The target was the tail assembly chaperone E/41/14-like protein from Hyphomicrobiales, or possibly one domain of it.

Target sequence: MTTVTLSKPISHGDKEITSLTFHEPTVGDLIAGETVGGASKTGQVAATLAAMADIPYPVFKTISARDFIRIDRDTKDLVGNVEQDGTK

Starting minibinder sequence: SSARRRARIARLEREKRQLQRLLQELKRNADNASQDEWKNVFKALLDFAEDVGSGDADFIRQLIDDVDDADDLLFAVDFFIDILEDIDLDDL

This is the structural model for those sequences.
Amino acid sequence: MTTVTLSKPISHGDKEITSLTFHEPTVGDLIAGETVGGASKTGQVAATLAAMADIPYPVFKTISARDFIRIDRDTKDLVGNVEQDGTK
Amino acid sequence: SSARRRARIARLEREKRQLQRLLQELKRNADNASQDEWKNVFKALLDFAEDVGSGDADFIRQLIDDVDDADDLLFAVDFFIDILEDIDLDDL
Repeated sequence: MTTVTLSKPISHGDKEITSLTFHEPTVGDLIAGETVGGASKTGQVAATLAAMADIPYPVFKTISARDFIRIDRDTKDLVGNVEQDGTK
Repeated sequence: SSARRRARIARLEREKRQLQRLLQELKRNADNASQDEWKNVFKALLDFAEDVGSGDADFIRQLIDDVDDADDLLFAVDFFIDILEDIDLDDL
């Protein structure tokens, strides 16, 4: 599991989120990435990460681009190993 | 026409390969590249993504605007390489 502190907090309902904890993706998380994230690489990665953090995709989408790229870096090892198996 | 479509795809494949080389070169020479050099390559990638109608274009634009730190520029290059590899020109 990987915890990342946000430089710009986000809101989920009435709550402020200042950090996110990501688990290794399940097959269901990878399928959510493909179905929710659309055709773009950015959307697919974002939807997968939202599932790995157990928050709704619309909430995760409010993360700054700067925080997103840092999250992608810090979670690369969690996603890279599984993403290869879930493709064709 | 089919010939015109094939010519467009061939041009875009050449541009994709050139952008791949530029991004890899930036990654190899991160210590020596100026911020202007990074941003010029990123803007060329944005132009390419817009030309092909990639859903990544808006994110590329936002990241270019938000990133002003050397470490974040390198993280951006890694992600942009992934974006570029994912773009499938056969669908155009």

All structures and outcomes here were computed with a predictive model, and none was measured in an assay.

## Step 1: positions 86 and 92

Asp86Ser + Leu92Val left predicted binding essentially unchanged, and the starting design remained the parent sequence. In helix 4 of the binder, Asp86 had rested against target Lys41, which the shorter serine only grazed. Position 92, at the end of the binder chain, made no lasting target contact as either leucine or valine. The contact made by Asp86 therefore seemed to contribute little.

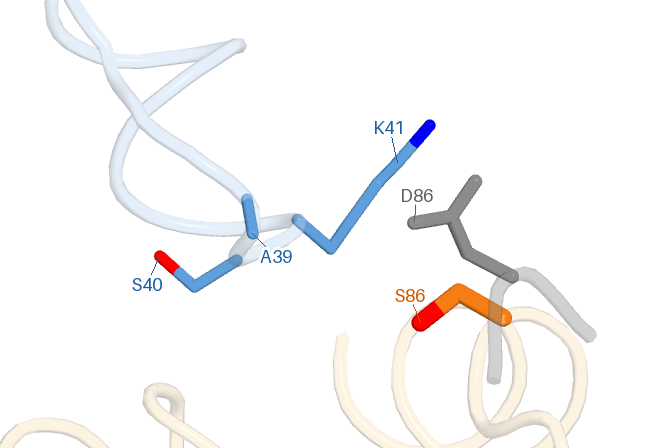
Asp86Ser near target Ala39, Ser40 and Lys41, with the old side chain in gray, the new one in orange and target residues in blue. Dashes in these pictures mark polar contacts in a single prediction; the description keeps to bonds found in a majority of the models.

## Step 2: positions 59 and 72

Phe59Leu + Asp72His was predicted to destabilize the complex severely, leaving no reliable binding pose, and was dropped. Phe59, in binder helix 3, had packed against target Thr42, Ala65 and Phe68, while binder Asp72, in helix 4, had formed salt bridges with target Arg66 and Arg70. Leucine lacks the broad face of an aromatic ring, and histidine cannot supply a negative charge, so either loss could have been responsible.

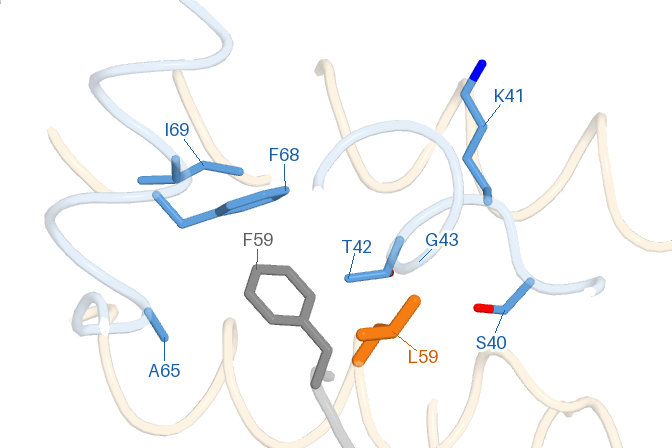
Phe59Leu, overlaid on the parent's pose, with target residues including Thr42, Ala65, Phe68 and Ile69.

## Step 3: positions 63 and 66

With Leu63Gln + Asp66Ser, both in helix 3, predicted binding was much weaker, and the parent sequence was kept. Leu63 had lain against target Ala65 and Ile69. Glutamine stayed on Ala65 and hydrogen-bonded to its backbone, but left Ile69, which binder Phe59 now reached. Serine lost the faint contact of Asp66 with target Ala65 and Arg66. A polar amide beside a hydrophobic patch and the removal of an acid near an arginine were both plausible costs.

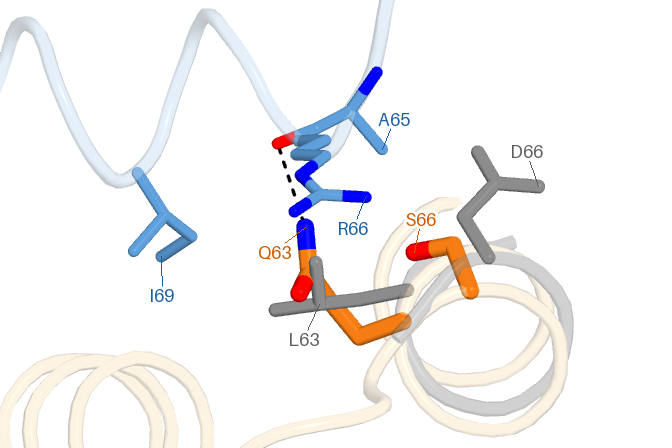
Leu63Gln + Asp66Ser beside target Ala65, Arg66 and Ile69.

## Step 4: positions 79 and 86

Phe79Lys + Asp86Trp was predicted to weaken binding greatly and was discarded. The model could no longer place the binder with confidence. Phe79, in helix 4, had sat among target Thr42, Val45, Phe68, Ile69 and Asp72, a largely nonpolar site where burying a lysine charge would be costly. That seemed the likelier cause, given that position 86 had tolerated serine, although a bulky tryptophan beside target Lys41 may also have interfered.

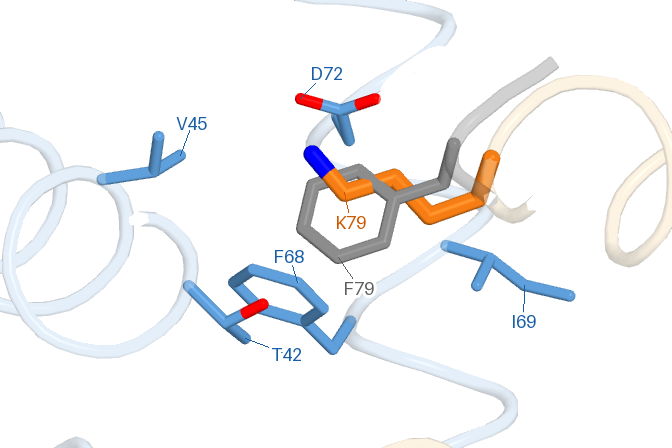
Phe79Lys among target Thr42, Val45, Phe68, Ile69 and Asp72.

## Step 5: positions 56 and 75

Predicted binding was far weaker for Asp56Thr + Phe75Glu, which gave no dependable pose and was not retained. Asp56, in helix 3, had rested on target Ser40 and hydrogen-bonded to Thr42 and to the backbone of Lys41 and Thr42. A carboxylate suits backbone amides at the start of a helix, and threonine would be a poor mimic. In helix 4, glutamate replaced a ring that had covered target Ile69, Arg70 and Arg73. The two effects could not be separated.

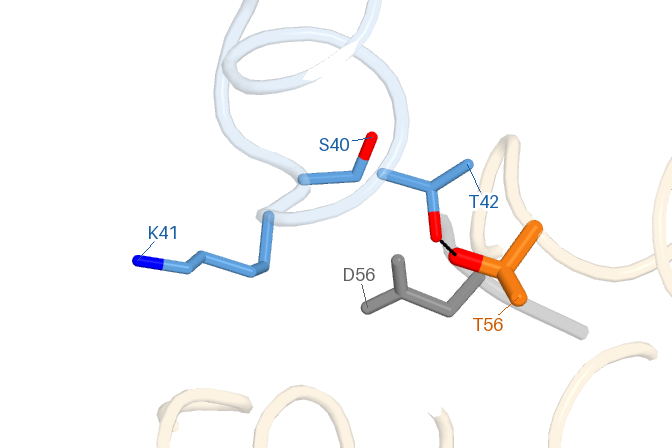
Asp56Thr next to target Ser40, Lys41 and Thr42.

## Step 6: positions 66 and 82

Asp66Glu + Asp82Arg was predicted to stabilize the complex, and this variant became the parent sequence. Where binder Asp66 had only brushed the target, Glu66 packed against target Ser64 and Ala65 and hydrogen-bonded to the backbone of Ala65 and Arg66. Its extra methylene apparently brought the carboxylate within reach of the start of that helix. In binder helix 4, Arg82 exchanged the old salt bridge to target Lys76 for one to target Asp72. Either substitution, or both, could have provided the gain.

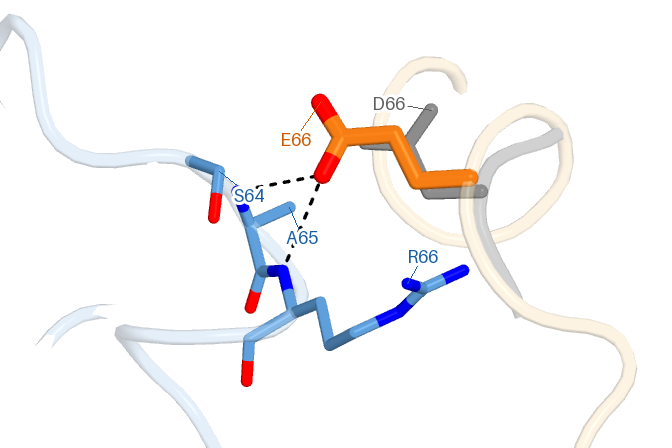
Asp66Glu beside target Ser64, Ala65 and Arg66.

## Step 7: positions 62 and 63

The helix 3 pair Gln62Glu + Leu63Arg was predicted to destabilize the complex heavily, with no credible pose remaining, so the parent sequence stood. Gln62 had packed against target Ala65, and Leu63 against Ala65 and Ile69. Both substitutions brought charge to this nonpolar surface, and the long arginine may also have been repelled by target Arg66.

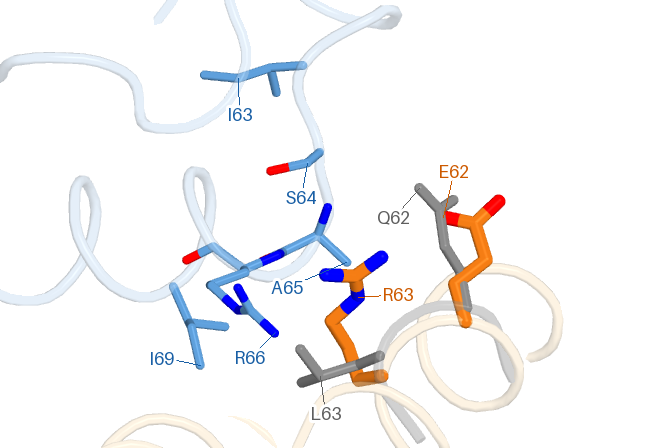
Gln62Glu + Leu63Arg, overlaid on the parent's pose, near target Ile63, Ser64, Ala65, Arg66 and Ile69.

## Step 8: positions 63 and 66

Leu63Asp + Glu66Lys made predicted binding much weaker and was set aside. Its placement on the target was too uncertain to read new contacts. Aspartate put a charge where leucine had met target Ala65 and Ile69. Lysine, meanwhile, could not accept hydrogen bonds from the backbone of target Ala65 and Arg66 as the glutamate side chain could, and it brought positive charge toward that arginine.

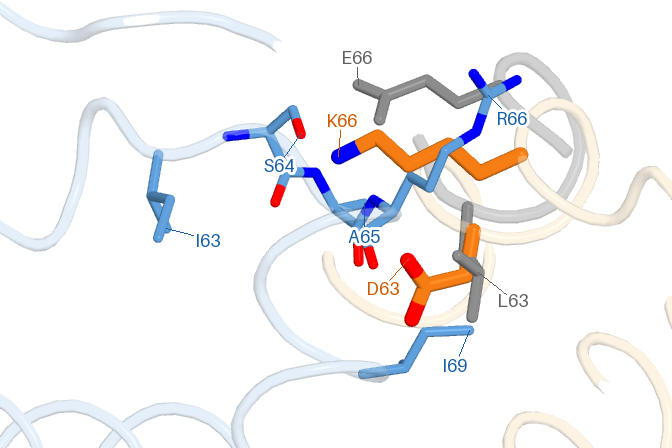
Leu63Asp + Glu66Lys, overlaid on the parent's pose, near target Ile63, Ser64, Ala65, Arg66 and Ile69.

## Step 9: positions 56 and 59

Asp56Gln + Phe59Leu was predicted to weaken binding sharply, yielded no trustworthy pose and was not carried forward. Glutamine is longer than aspartate and neutral, so it probably could not reproduce the hydrogen bonds to target Lys41 and Thr42. One helical turn away, leucine offered less surface than the ring that had spanned target Thr42, Ala65, Phe68 and Ile69.

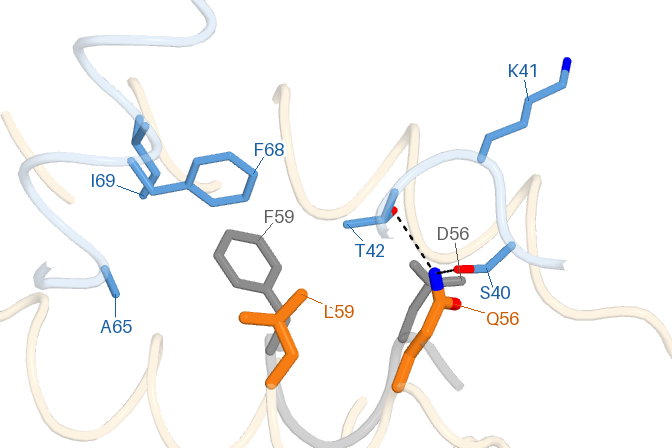
Asp56Gln + Phe59Leu with target Ser40, Lys41, Thr42, Ala65, Phe68 and Ile69.

## Step 10: positions 55 and 69

For the loop substitutions Gly55Tyr + Asp69Asn, predicted binding was weaker, and the parent sequence was retained. Gly55 had only skimmed target Ser40, whereas tyrosine packed on Ala39 and Ser40. Binder position 69 stayed in marginal contact with target Arg70 but lost its charge. Around target Lys41, binder Asp56 gained packing, Ile83 lost it, and Arg82 came unfavorably close with its like charge. These shifts, or the loss of glycine's flexibility, may have outweighed the added surface.

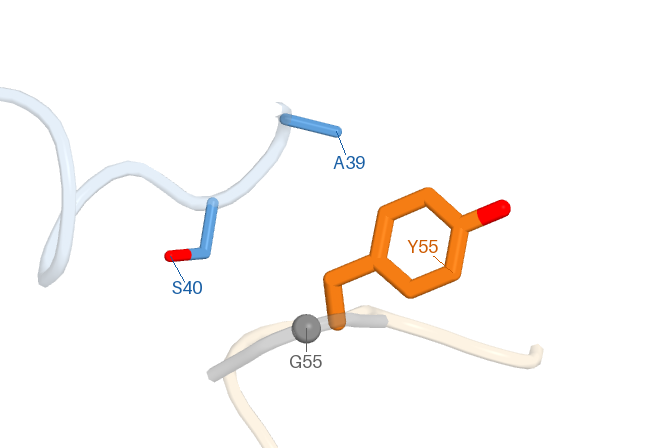
Gly55Tyr beside target Ala39 and Ser40.

## Step 11: positions 63 and 75

Leu63Ala + Phe75Ser was predicted to strengthen binding, and the variant was adopted as the parent sequence. Both residues gave up contact with target Ile69: Ala63 in helix 3 only grazed Ala65, and Ser75 in helix 4 still lay against Arg73. However, binder Ala76 now packed on target Ile69, and binder Asp72 gained packing on target Arg70 and a salt bridge to Arg73. Removing bulk may have let helix 4 settle more closely, though neither substitution was tested alone.

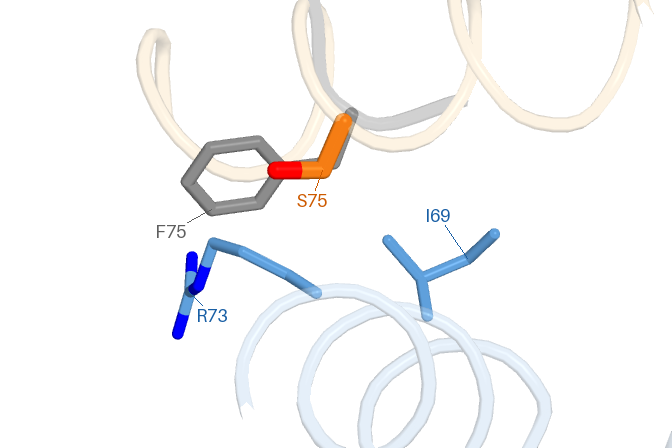
Phe75Ser near target Ile69 and Arg73.

## Step 12: positions 20 and 71

Gln20Val + Asp71Arg had no appreciable effect on predicted binding and was not kept. Position 20, in helix 1, made no steady target contact before or after. In helix 4, Asp71 had scarcely reached target Arg73. The new arginine packed against it, and binder Ser75 gained a hydrogen bond to it, but these additions may have been offset by repulsion between the two positive charges.

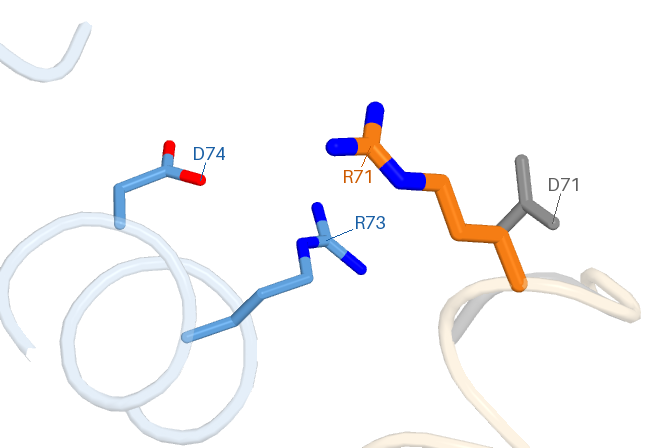
Asp71Arg next to target Arg73 and Asp74.

## Step 13: positions 56 and 66

Asp56Ala + Glu66Asp was predicted to destabilize the complex greatly, without a well-defined pose, and the parent sequence stayed. Alanine had no side-chain atoms able to hydrogen-bond with target Lys41 and Thr42, and the shorter aspartate presumably fell short of the backbone of target Ala65 and Arg66. Because earlier designs had docked with Asp66, the loss of Asp56 was the stronger suspect.

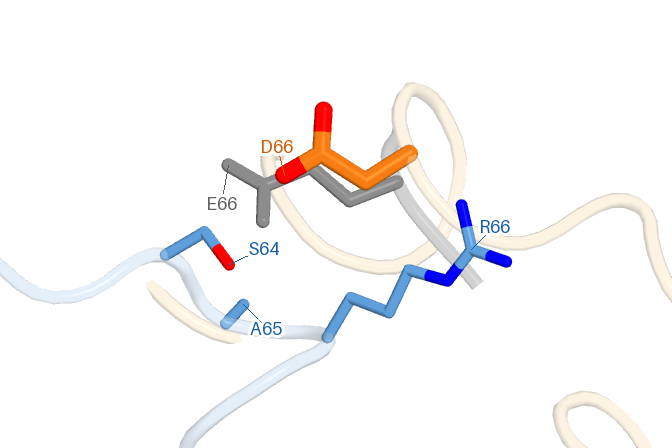
Glu66Asp beside target Ser64, Ala65 and Arg66.

## Step 14: positions 59 and 63

Predicted binding was far weaker with Phe59Leu + Ala63Ile, which was dropped. Leu59 kept target Thr42 and Phe68 but lost Ala65 and Ile69. Ile63 now occupied target Ile69, while binder Ala76 lost its contact there and binder Asp72 lost its salt bridge to target Arg73. Binder Asp56 left target Ser40 and, with Ile83, packed on Thr42. Added bulk at position 63 evidently did not make up for the missing ring and may have disturbed the seating of helix 4.

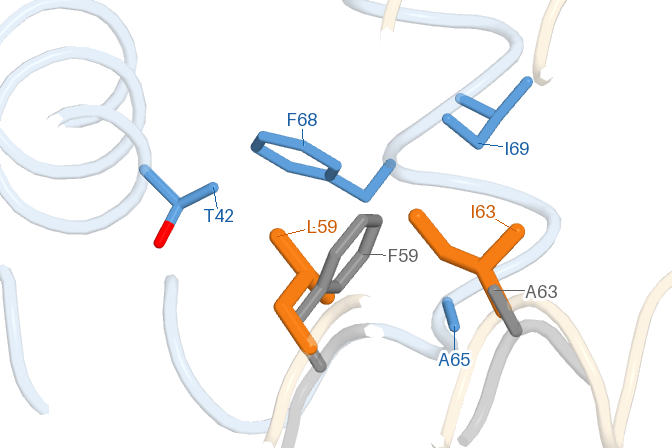
Phe59Leu + Ala63Ile against target Thr42, Ala65, Phe68 and Ile69.

## Step 15: positions 82 and 83

Arg82Lys + Ile83Thr, in helix 4, was predicted to weaken binding and was not taken forward. Lysine preserved the salt bridge with target Asp72, and threonine still packed on target Lys41. The only contact lost was between binder Asp56 and target Ser40, so the contacts explained little. Arginine's broader hydrogen bonding or isoleucine's larger nonpolar surface may have mattered.

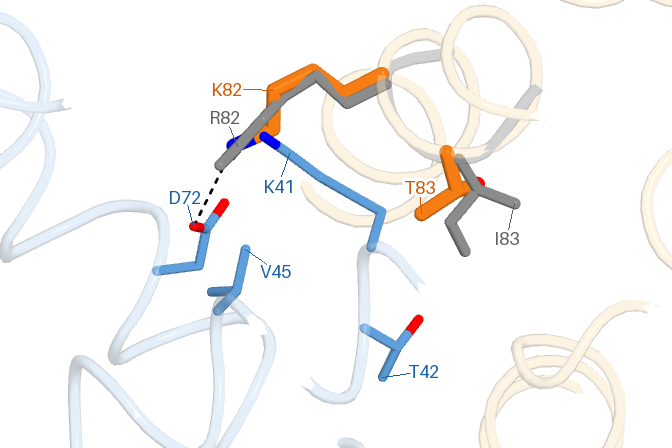
Arg82Lys + Ile83Thr with target Lys41, Thr42, Val45 and Asp72.

## Step 16: positions 63 and 75

With Ala63Glu + Ser75Ala, predicted binding was much weaker, and the parent sequence was unchanged. Glu63 made more contact than alanine, packing on target Ala65 and Ile69 and hydrogen-bonding to the backbone of Arg66, but binder Ala76 lost its hold on Ile69. Ala75 rested on target Arg73 as serine had. A partly buried carboxylate was a plausible cause, consistent with the other polar residues tried at position 63, though the missing serine hydroxyl could have contributed.

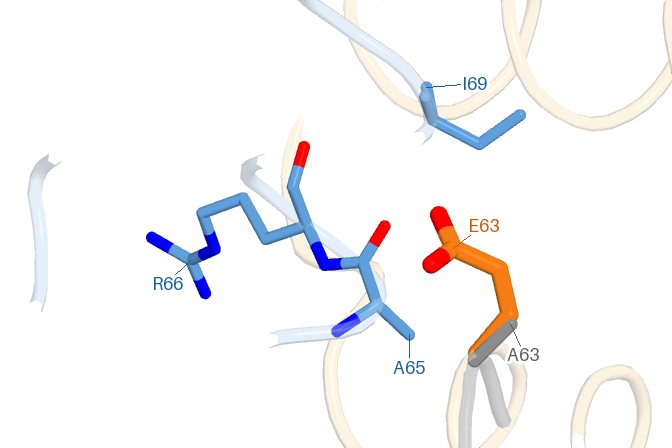
Ala63Glu near target Ala65, Arg66 and Ile69.

## Step 17: positions 59 and 63

Phe59Ile + Ala63Gly was predicted to destabilize the complex substantially and was discarded. Ile59 retained target Thr42, Ala65 and Phe68 but not Ile69, and Gly63 only brushed Ala65 and Ile69. Binder Ser75 gained a hydrogen bond to target Arg73, but binder Asp72 lost its salt bridge there and its packing on Arg70, and binder Asp56 left target Ser40. Besides the loss of the ring, glycine may have loosened helix 3.

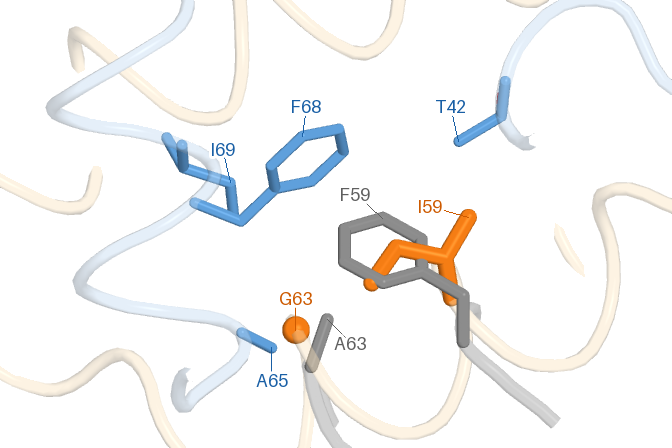
Phe59Ile + Ala63Gly against target Thr42, Ala65, Phe68 and Ile69.

## What the predictions favored

The best design was the variant from step 11, carrying Leu63Ala + Asp66Glu + Phe75Ser + Asp82Arg. Its predicted binding was far stronger than that of the starting design, and its interface was modelled with confidence.

Final sequence: SSARRRARIARLEREKRQLQRLLQELKRNADNASQDEWKNVFKALLDFAEDVGSGDADFIRQAIDEVDDADDLLSAVDFFIRILEDIDLDDL

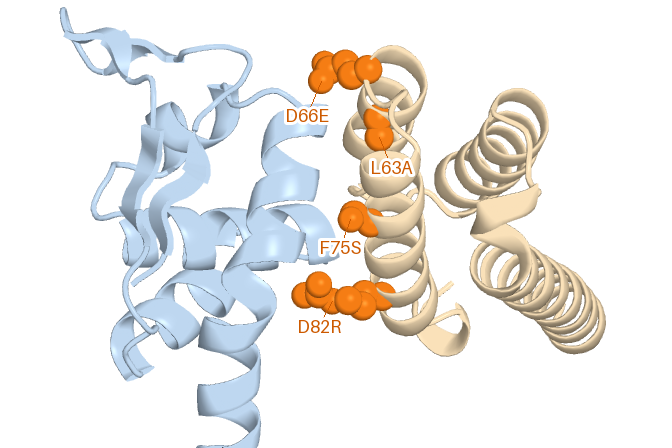
The final complex, with the target in pale blue, the binder in pale orange and side chains that differ from the start as orange spheres.

Because substitutions came in pairs, preferences at single positions remained inferences. The predictions favored aromatic rings at binder positions 59 and 79, covering the patch around target Thr42, Val45, Ala65, Phe68 and Ile69. They favored acids able to reach exposed backbone on either side: binder Asp56 at target Lys41 and Thr42, and binder Glu66 at target Ala65 and Arg66. Small residues, Ala63 and Ser75, did best as a pair, with binder Ala76 resting on target Ile69.

Complementary charges lined the rim. Binder Asp68 paired with target Arg66, binder Asp72 with target Arg70 and Arg73, binder Asp78 with target Lys76, and binder Arg82 with target Asp72. Binder Ile83 and Asp86 lay against target Lys41, although Asp86 appeared dispensable.

The predictions argued against replacing Asp56, exchanging Phe59 for an aliphatic residue, putting charge at position 79, or placing a polar or charged side chain at position 63. Extra contacts were not enough when they came at the expense of this arrangement.